# Side-chain replacements in a minibinder against a Mesorhizobium ASCH domain

The target is an ASCH domain-containing protein from an unclassified Mesorhizobium, and the sequence used may be one domain of it. The site is an exposed strand with its neighboring helix and loops, and the binder has 67 residues.

Target sequence: MSAHRIFRAPIGSLIAWSDATPQPPERHRKKLSQWQSNNSRGRLIRKQGEAVVGTISLPASFTLHEADYGSGGVVAVRVLRTFSLDSRLRFTLLERPAMGAVRVLDRPGEDAELVHLAQNRADAEEWLTRHFYPNAVLNQITADEIAADHVEGRAA

Starting binder: NNNVIELEFIAPEKGKTYRLRLPIYYSEEDVKKSIERFLKENGISYSLFEDALKAFLEHAKKYLGEQ

Predicted structure:
Amino acid sequence: MSAHRIFRAPIGSLIAWSDATPQPPERHRKKLSQWQSNNSRGRLIRKQGEAVVGTISLPASFTLHEADYGSGGVVAVRVLRTFSLDSRLRFTLLERPAMGAVRVLDRPGEDAELVHLAQNRADAEEWLTRHFYPNAVLNQITADEIAADHVEGRAA
Amino acid sequence: NNNVIELEFIAPEKGKTYRLRLPIYYSEEDVKKSIERFLKENGISYSLFEDALKAFLEHAKKYLGEQ
């Protein structure tokens, strides 16, 4: 599926990307590493529309959260990947966020990014006691959202 | 733009997070230097992230292809 179709996926979806090439043998570490940069997965945390900066038009883009690193159960470093809609990679929607799940967003408004997808509100609130996001907003995935996403998918 | 990763450093003592953009094709040494410079420029101790960065750099070998 193209990057354009991923831009329609709900925030919190699990997305794979691929260059559609076979995985190199594990013994070829350099080739394997380069291949893995174009063949991996992440969770959709942000969408950014088209923009004009001076005379330059920038395409829409989306950001996937690929990995966390930390110690003592606390995330210290997040690894993110941003793809423009003109990307030639192949994208696969692996999973949509489930009804009842709670998005933990780092701030209110259109510039918010997903920092955690919790199973429910209690889990989201507990997670926030261990992670520094003082302006966080909780957004629960409802039946109405799931119904709207189903209709959009069928209309596409 | 598809060849860039972002590292988000979560620094509660500073009351915010910091983002560093890195080209995927950087060598491990260039990645280390970029991170060290970035943290120093922002007044952040490398020691706060030492374990996380060690784990990231082992993971990044799979992406960077330099070793």

The binder's first strand pairs through backbone hydrogen bonds with target A76, R78 and L80, while its second helix lies against target Y69, V77 and V79 and reaches target S33, Q36 and S37. All structures and changes in binding described here come from computation, not experiment. Each variant is built on and compared with the working design, the best so far. Replaced residues always belong to the binder.

## 1. N3->H and K62->S

N3, in the N-terminal loop, has no lasting contact with the target; K62, in the second helix, rests against target S33 and Q36. The pair is expected to enhance affinity and enters the working design. H3 hydrogen-bonds to target R81 and lies against it and F83, while S62 keeps only S33. The ring may anchor the loop, though neither replacement is tested alone.

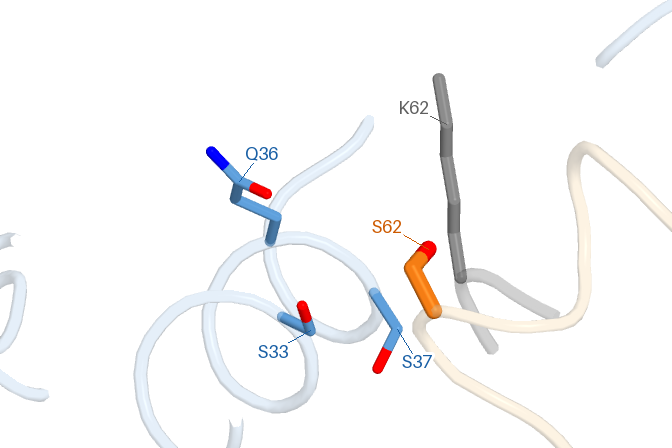
K62->S near target S33, Q36 and S37, with the old side chain gray, the new one orange and target residues blue. These views use one predicted model apiece and draw its polar contacts as dashes; a bond that most other predictions lack is treated as absent in the text.

## 2. F49->D and S62->T

F49, in the second helix, covers target A76, and S62 touches target S33. This variant is expected to reduce affinity sharply and is dropped. It cannot be placed reliably on the target. A carboxylate is plausibly a poor substitute for a ring on a nonpolar patch.

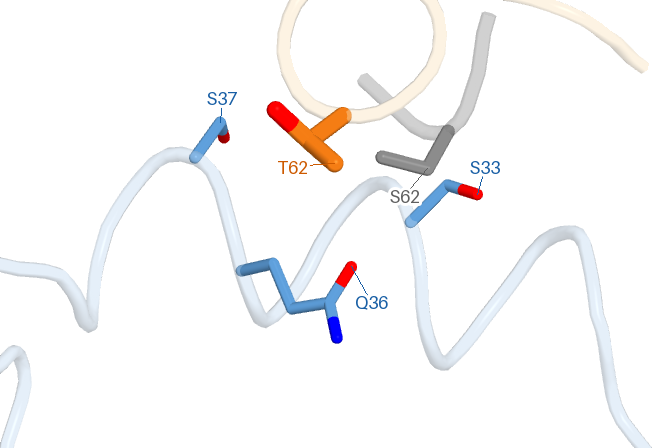
S62->T near target S33, Q36 and S37.

## 3. N1->D and H59->M

The terminal N1 leans on target L89, and helical H59 only grazes target Y69. Affinity is expected to stay about the same, so the working design stands. D1 adds hydrogen bonds to target S87 and the R88 backbone, and M59 settles against target Y69. Such peripheral bonds may merely replace bonds to water.

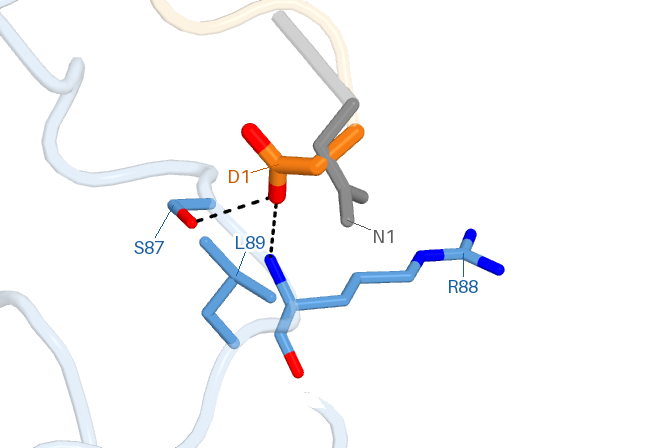
N1->D near target S87, R88 and L89.

## 4. V4->I and I24->V

V4, in the first strand, shares a backbone hydrogen bond with target T82; loop residue I24 makes no persistent contact. Together the replacements are expected to enhance affinity, and both are kept. I4 preserves the bond, V24 brushes target S37 and R81, and binder Y63 gains contact with target S33 and Q34. These small differences do not clearly explain the gain.

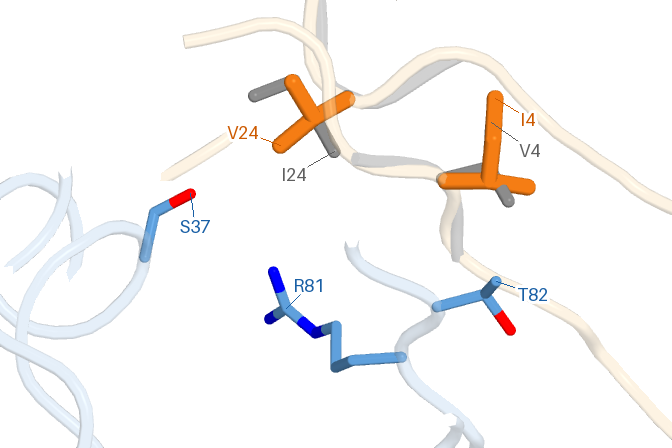
V4->I and I24->V near target S37, R81 and T82.

## 5. N1->D and E8->Y

N1 touches target L89. Strand residue E8 forms a backbone bond and a salt bridge with target R78, but sits near the negative target E113. The variant is expected to reduce affinity greatly and is discarded. Y8 gives up the salt bridge, lies across target R78 and L80, and hydrogen-bonds to E113. Since D1 was tolerated in variant 3, tyrosine is the likelier cause, perhaps through its bulk.

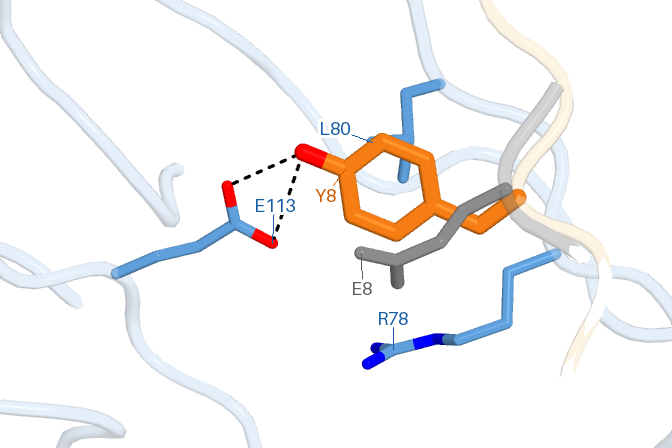
E8->Y near target R78, L80 and E113.

## 6. H3->R and F49->M

H3 engages target R81 and F83, and F49 covers target A76. These replacements are expected to reduce affinity substantially and are not retained. M49 still reaches A76, but R3 scarcely meets R81, and binder N1 and I5 lose contacts. One arginine may repel the other, and methionine may fill its space less well than a ring.

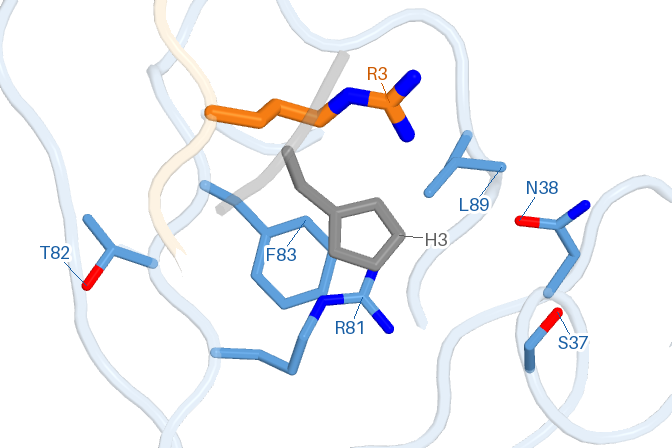
H3->R near target S37, R81 and F83.

## 7. F49->L and L53->F

In the second helix, F49 contacts target A76 and L53 skims target V77. Exchanging their side chains is expected to reduce affinity strongly, so the working design is unchanged. Neither new residue holds a contact, and binder L7 and A52 lose target V79 and Y69, respectively. Composition is identical, suggesting that the ring's location matters.

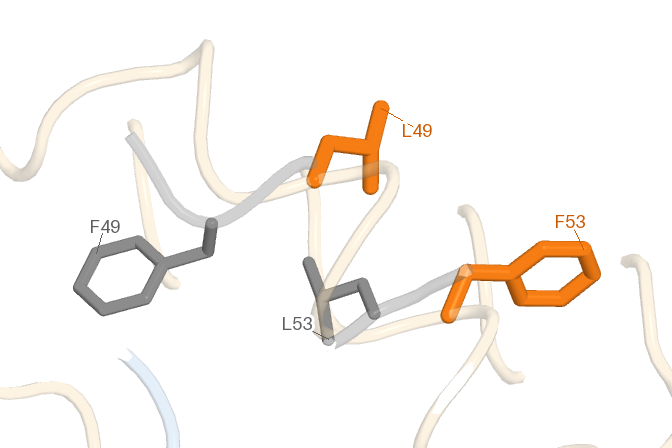
F49->L and L53->F, with the old binder overlaid on the new pose and no target residue near enough to draw.

## 8. H3->Y and F9->Y

H3 sits against target R81 and F83, and strand residue F9 against target V77. The two tyrosines are expected to reduce affinity markedly and are set aside. The binder shifts: Y3 still bonds to R81 but leaves F83, Y9 moves to target V74 and V75, and binder I4 loses its bond to target T82. The larger side chains may disturb the strand pairing.

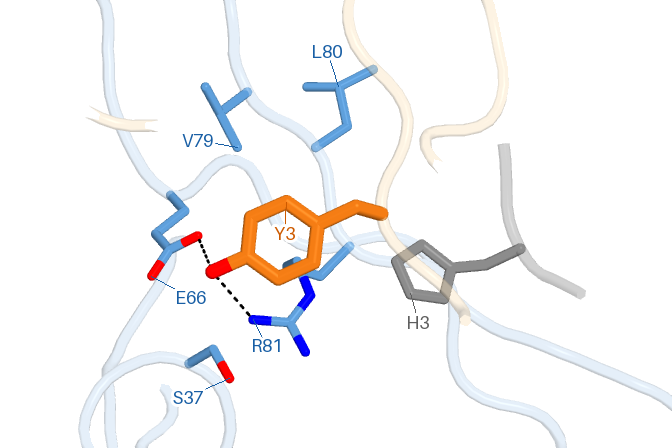
H3->Y near target S37, V79 and R81, with the old binder overlaid on the new pose.

## 9. E6->K and Y63->F

Strand residue E6 pairs with target L80 and hydrogen-bonds to T82. Y63, late in the second helix, touches target S33, Q34 and S37 and bonds to R81. The combination is expected to reduce affinity and is not adopted. K6 keeps its partners, while F63 loses the R81 bond and moves along the target helix. Added positive charge may be unwelcome on this arginine-rich face.

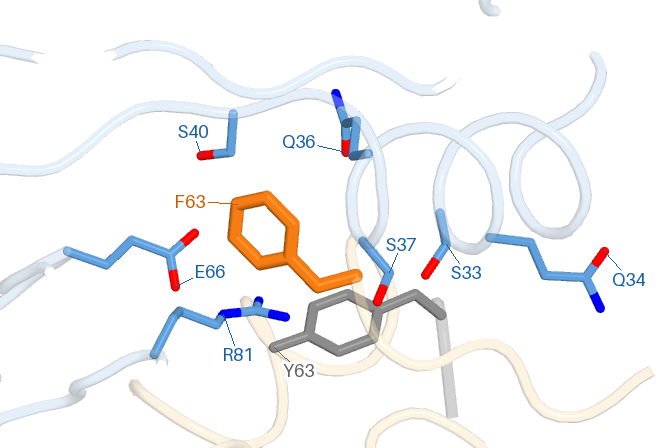
Y63->F near target S33, Q36, S37 and R81.

## 10. L7->E and E66->L

Strand residue L7 lies on target V77 and V79, while binder E66, in the closing loop, hardly reaches target K30. This pair is expected to reduce affinity severely and is abandoned. No dependable binding arrangement emerges. Burying a charge against valines is the likely difficulty.

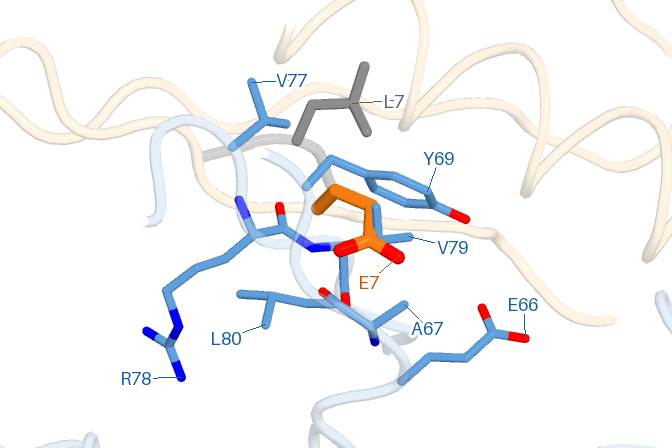
L7->E near target V77 and V79, with the variant overlaid on the earlier pose.

## 11. R19->L and F56->V

R19, in the second strand, forms a salt bridge with target E113 but lies near target R46 and R78. Helical F56 covers target Y69 and V79. The variant is expected to reduce affinity by a wide margin and goes no further. L19 cannot form the bridge, V56 falls out of contact, and the binder shifts, releasing its F49 and A52 contacts. Either the lost charge pair or the lost ring could be responsible.

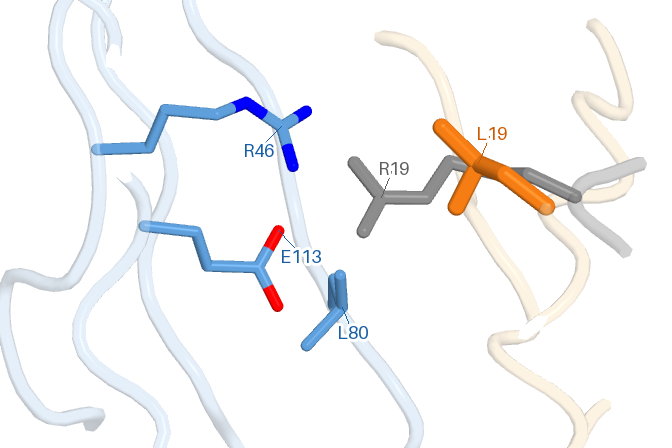
R19->L near target R46, L80 and E113.

## 12. G15->I and A52->S

G15, in the second strand, is marginally in touch with target F132; helical A52 nestles against target Y69 and V77. The replacements are expected to reduce affinity and are left out. I15 meets F132 and S52 keeps both neighbors, but binder E6 and L7 lose contacts. The hydroxyl may suit this nonpolar spot poorly, or the fold may need glycine's flexibility.

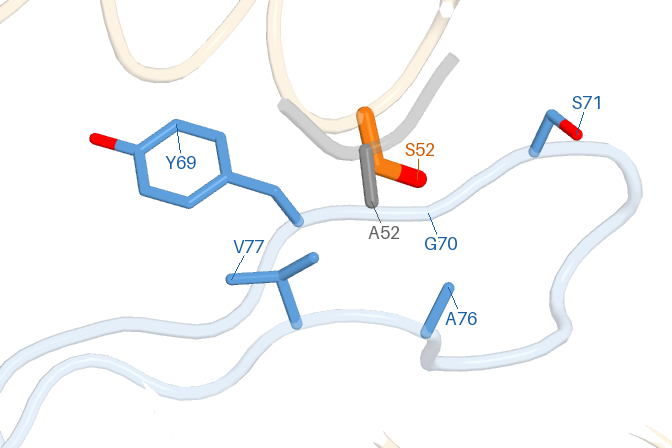
A52->S near target Y69, A76 and V77.

## 13. N1->Q and H3->N

N1 rests on target L89, and H3 on target R81 and F83. This variant is expected to reduce affinity considerably and is not kept. Q1 loses its contact, while N3 still bonds to R81 and touches F83 but no longer lies along the arginine. As in variant 1, the design with histidine fares better, suggesting that a hydrogen bond alone is insufficient.

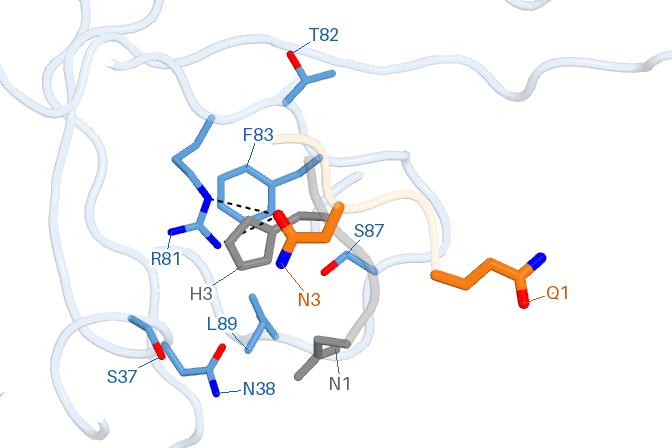
N1->Q and H3->N near target R81, F83 and L89.

## 14. E8->I and Y63->H

E8 forms its salt bridge with target R78, close to target E113; Y63 contacts target S33, Q34, S37 and R81. The pair is expected to enhance affinity and joins the working design. I8 keeps the backbone bond and lies against target R78 and L80, while H63 touches only target Q36. Isoleucine favors strands and removes the repulsion from E113, plausibly without the bulk of Y8. Credit cannot be divided between the replacements.

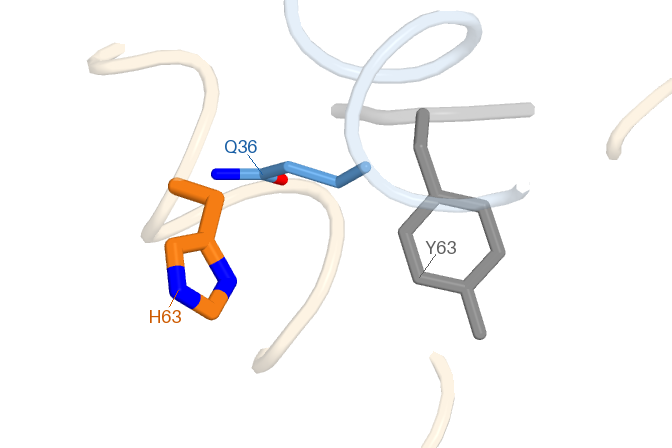
Y63->H near target Q36, with the old binder overlaid on the new pose.

## 15. I5->L and F9->K

In the first strand, I5 lies against target R81 and F9 against target V77. Replacing both is expected to reduce affinity drastically, and the working design stays. The complex has no trustworthy placement. Lysine brings charge to a nonpolar contact, and leucine may support the strand less well.

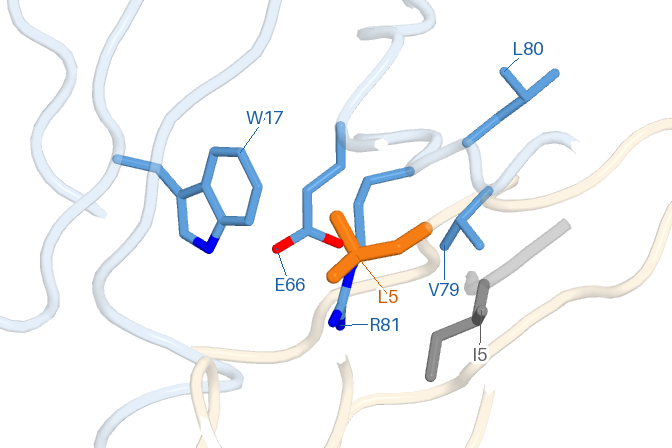
I5->L near target V79, L80 and R81, with the variant overlaid on the earlier pose.

## 16. I10->V and A52->I

Strand residue I10 pairs with target A76 and also touches V75 and R78; A52 fits against target Y69 and V77. These changes are expected to reduce affinity steeply and are discarded. The binder adopts another position, with V10 on target F132 and I52 just reaching target V75. Position 52 may have room for little beyond a methyl group.

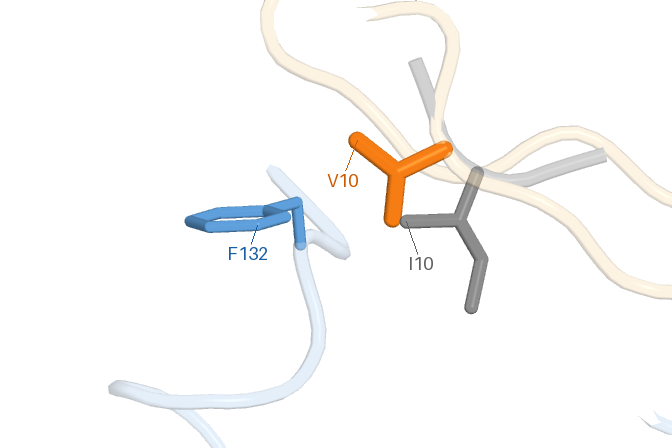
I10->V near target F132, with the old binder overlaid on the new pose.

## 17. L7->R and F49->N

L7 contacts target V79, and F49 target A76. The variant is expected to reduce affinity greatly and is dropped. Its position on the target is left uncertain. As in variants 2 and 10, polar groups at these nonpolar contacts probably cost too much to bury.

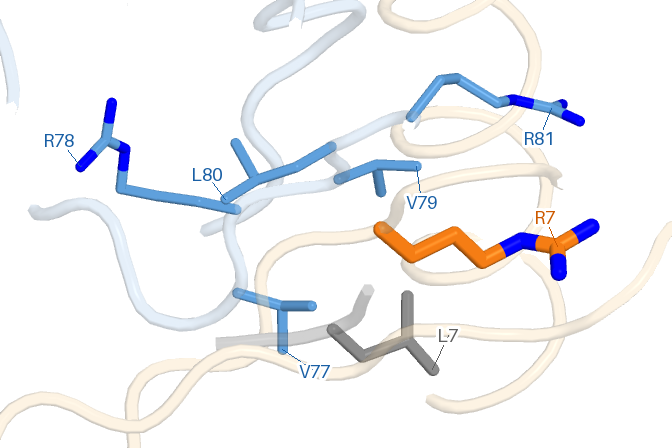
L7->R near target V77, V79 and R81, with the variant overlaid on the earlier pose.

## 18. I5->V and E6->R

I5 touches target R81, while E6 bonds to target L80 and T82. The pair is expected to reduce affinity sharply and is not carried forward. The binder shifts and V5 makes only glancing contacts. R6 gains a salt bridge to target E113 but loses T82 and approaches target R46, so repulsion may contribute, consistent with variant 9.

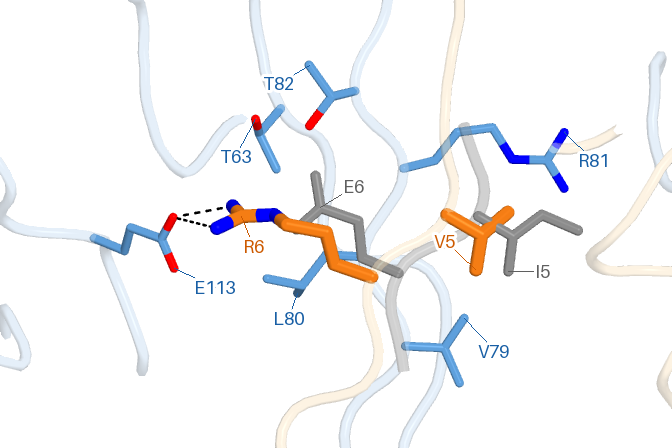
I5->V and E6->R near target L80, R81, T82 and E113.

## What the target favors

The best design is variant 14, carrying N3->H, V4->I, E8->I, I24->V, K62->S and Y63->H. Its interface is modelled with confidence, and its predicted affinity is far above that of the start.

Final binder: NNHIIELIFIAPEKGKTYRLRLPVYYSEEDVKKSIERFLKENGISYSLFEDALKAFLEHAKSHLGEQ

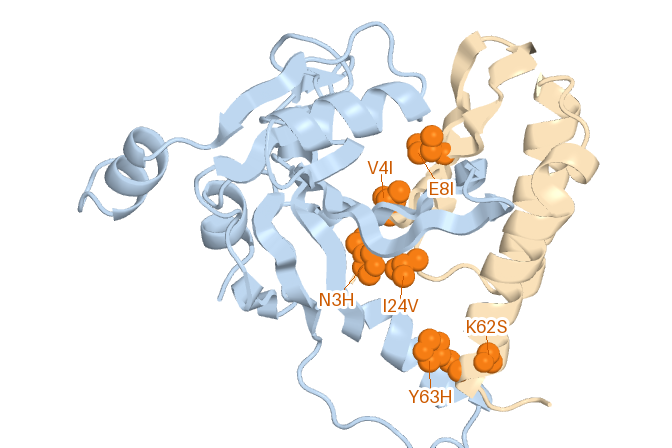
The final complex, with the target pale blue, the binder pale orange and side chains that differ from the start as orange spheres.

Because replacements come in pairs, individual preferences remain inferences. The predictions favor a binder strand paired through positions 4, 6, 8 and 10 with target T82, L80, R78 and A76. Isoleucine suits binder positions 4, 5, 8 and 10, and L7 and F9 supply nonpolar cover for target V79 and V77. The binder helix completes this patch with F49 on target A76, a small A52 against target Y69 and V77, and F56 on target Y69 and V79.

At the edges, the predictions favor histidine at binder position 3 against target R81 and F83, glutamate at 6, and arginine at 19 opposite target E113; serine at 62 and histidine at 63 are compatible. They disfavor charge at binder positions 7 and 9, positive residues at 3 and 6, tyrosine at 8, enlargement of A52, and loss of the rings at 49 and 56.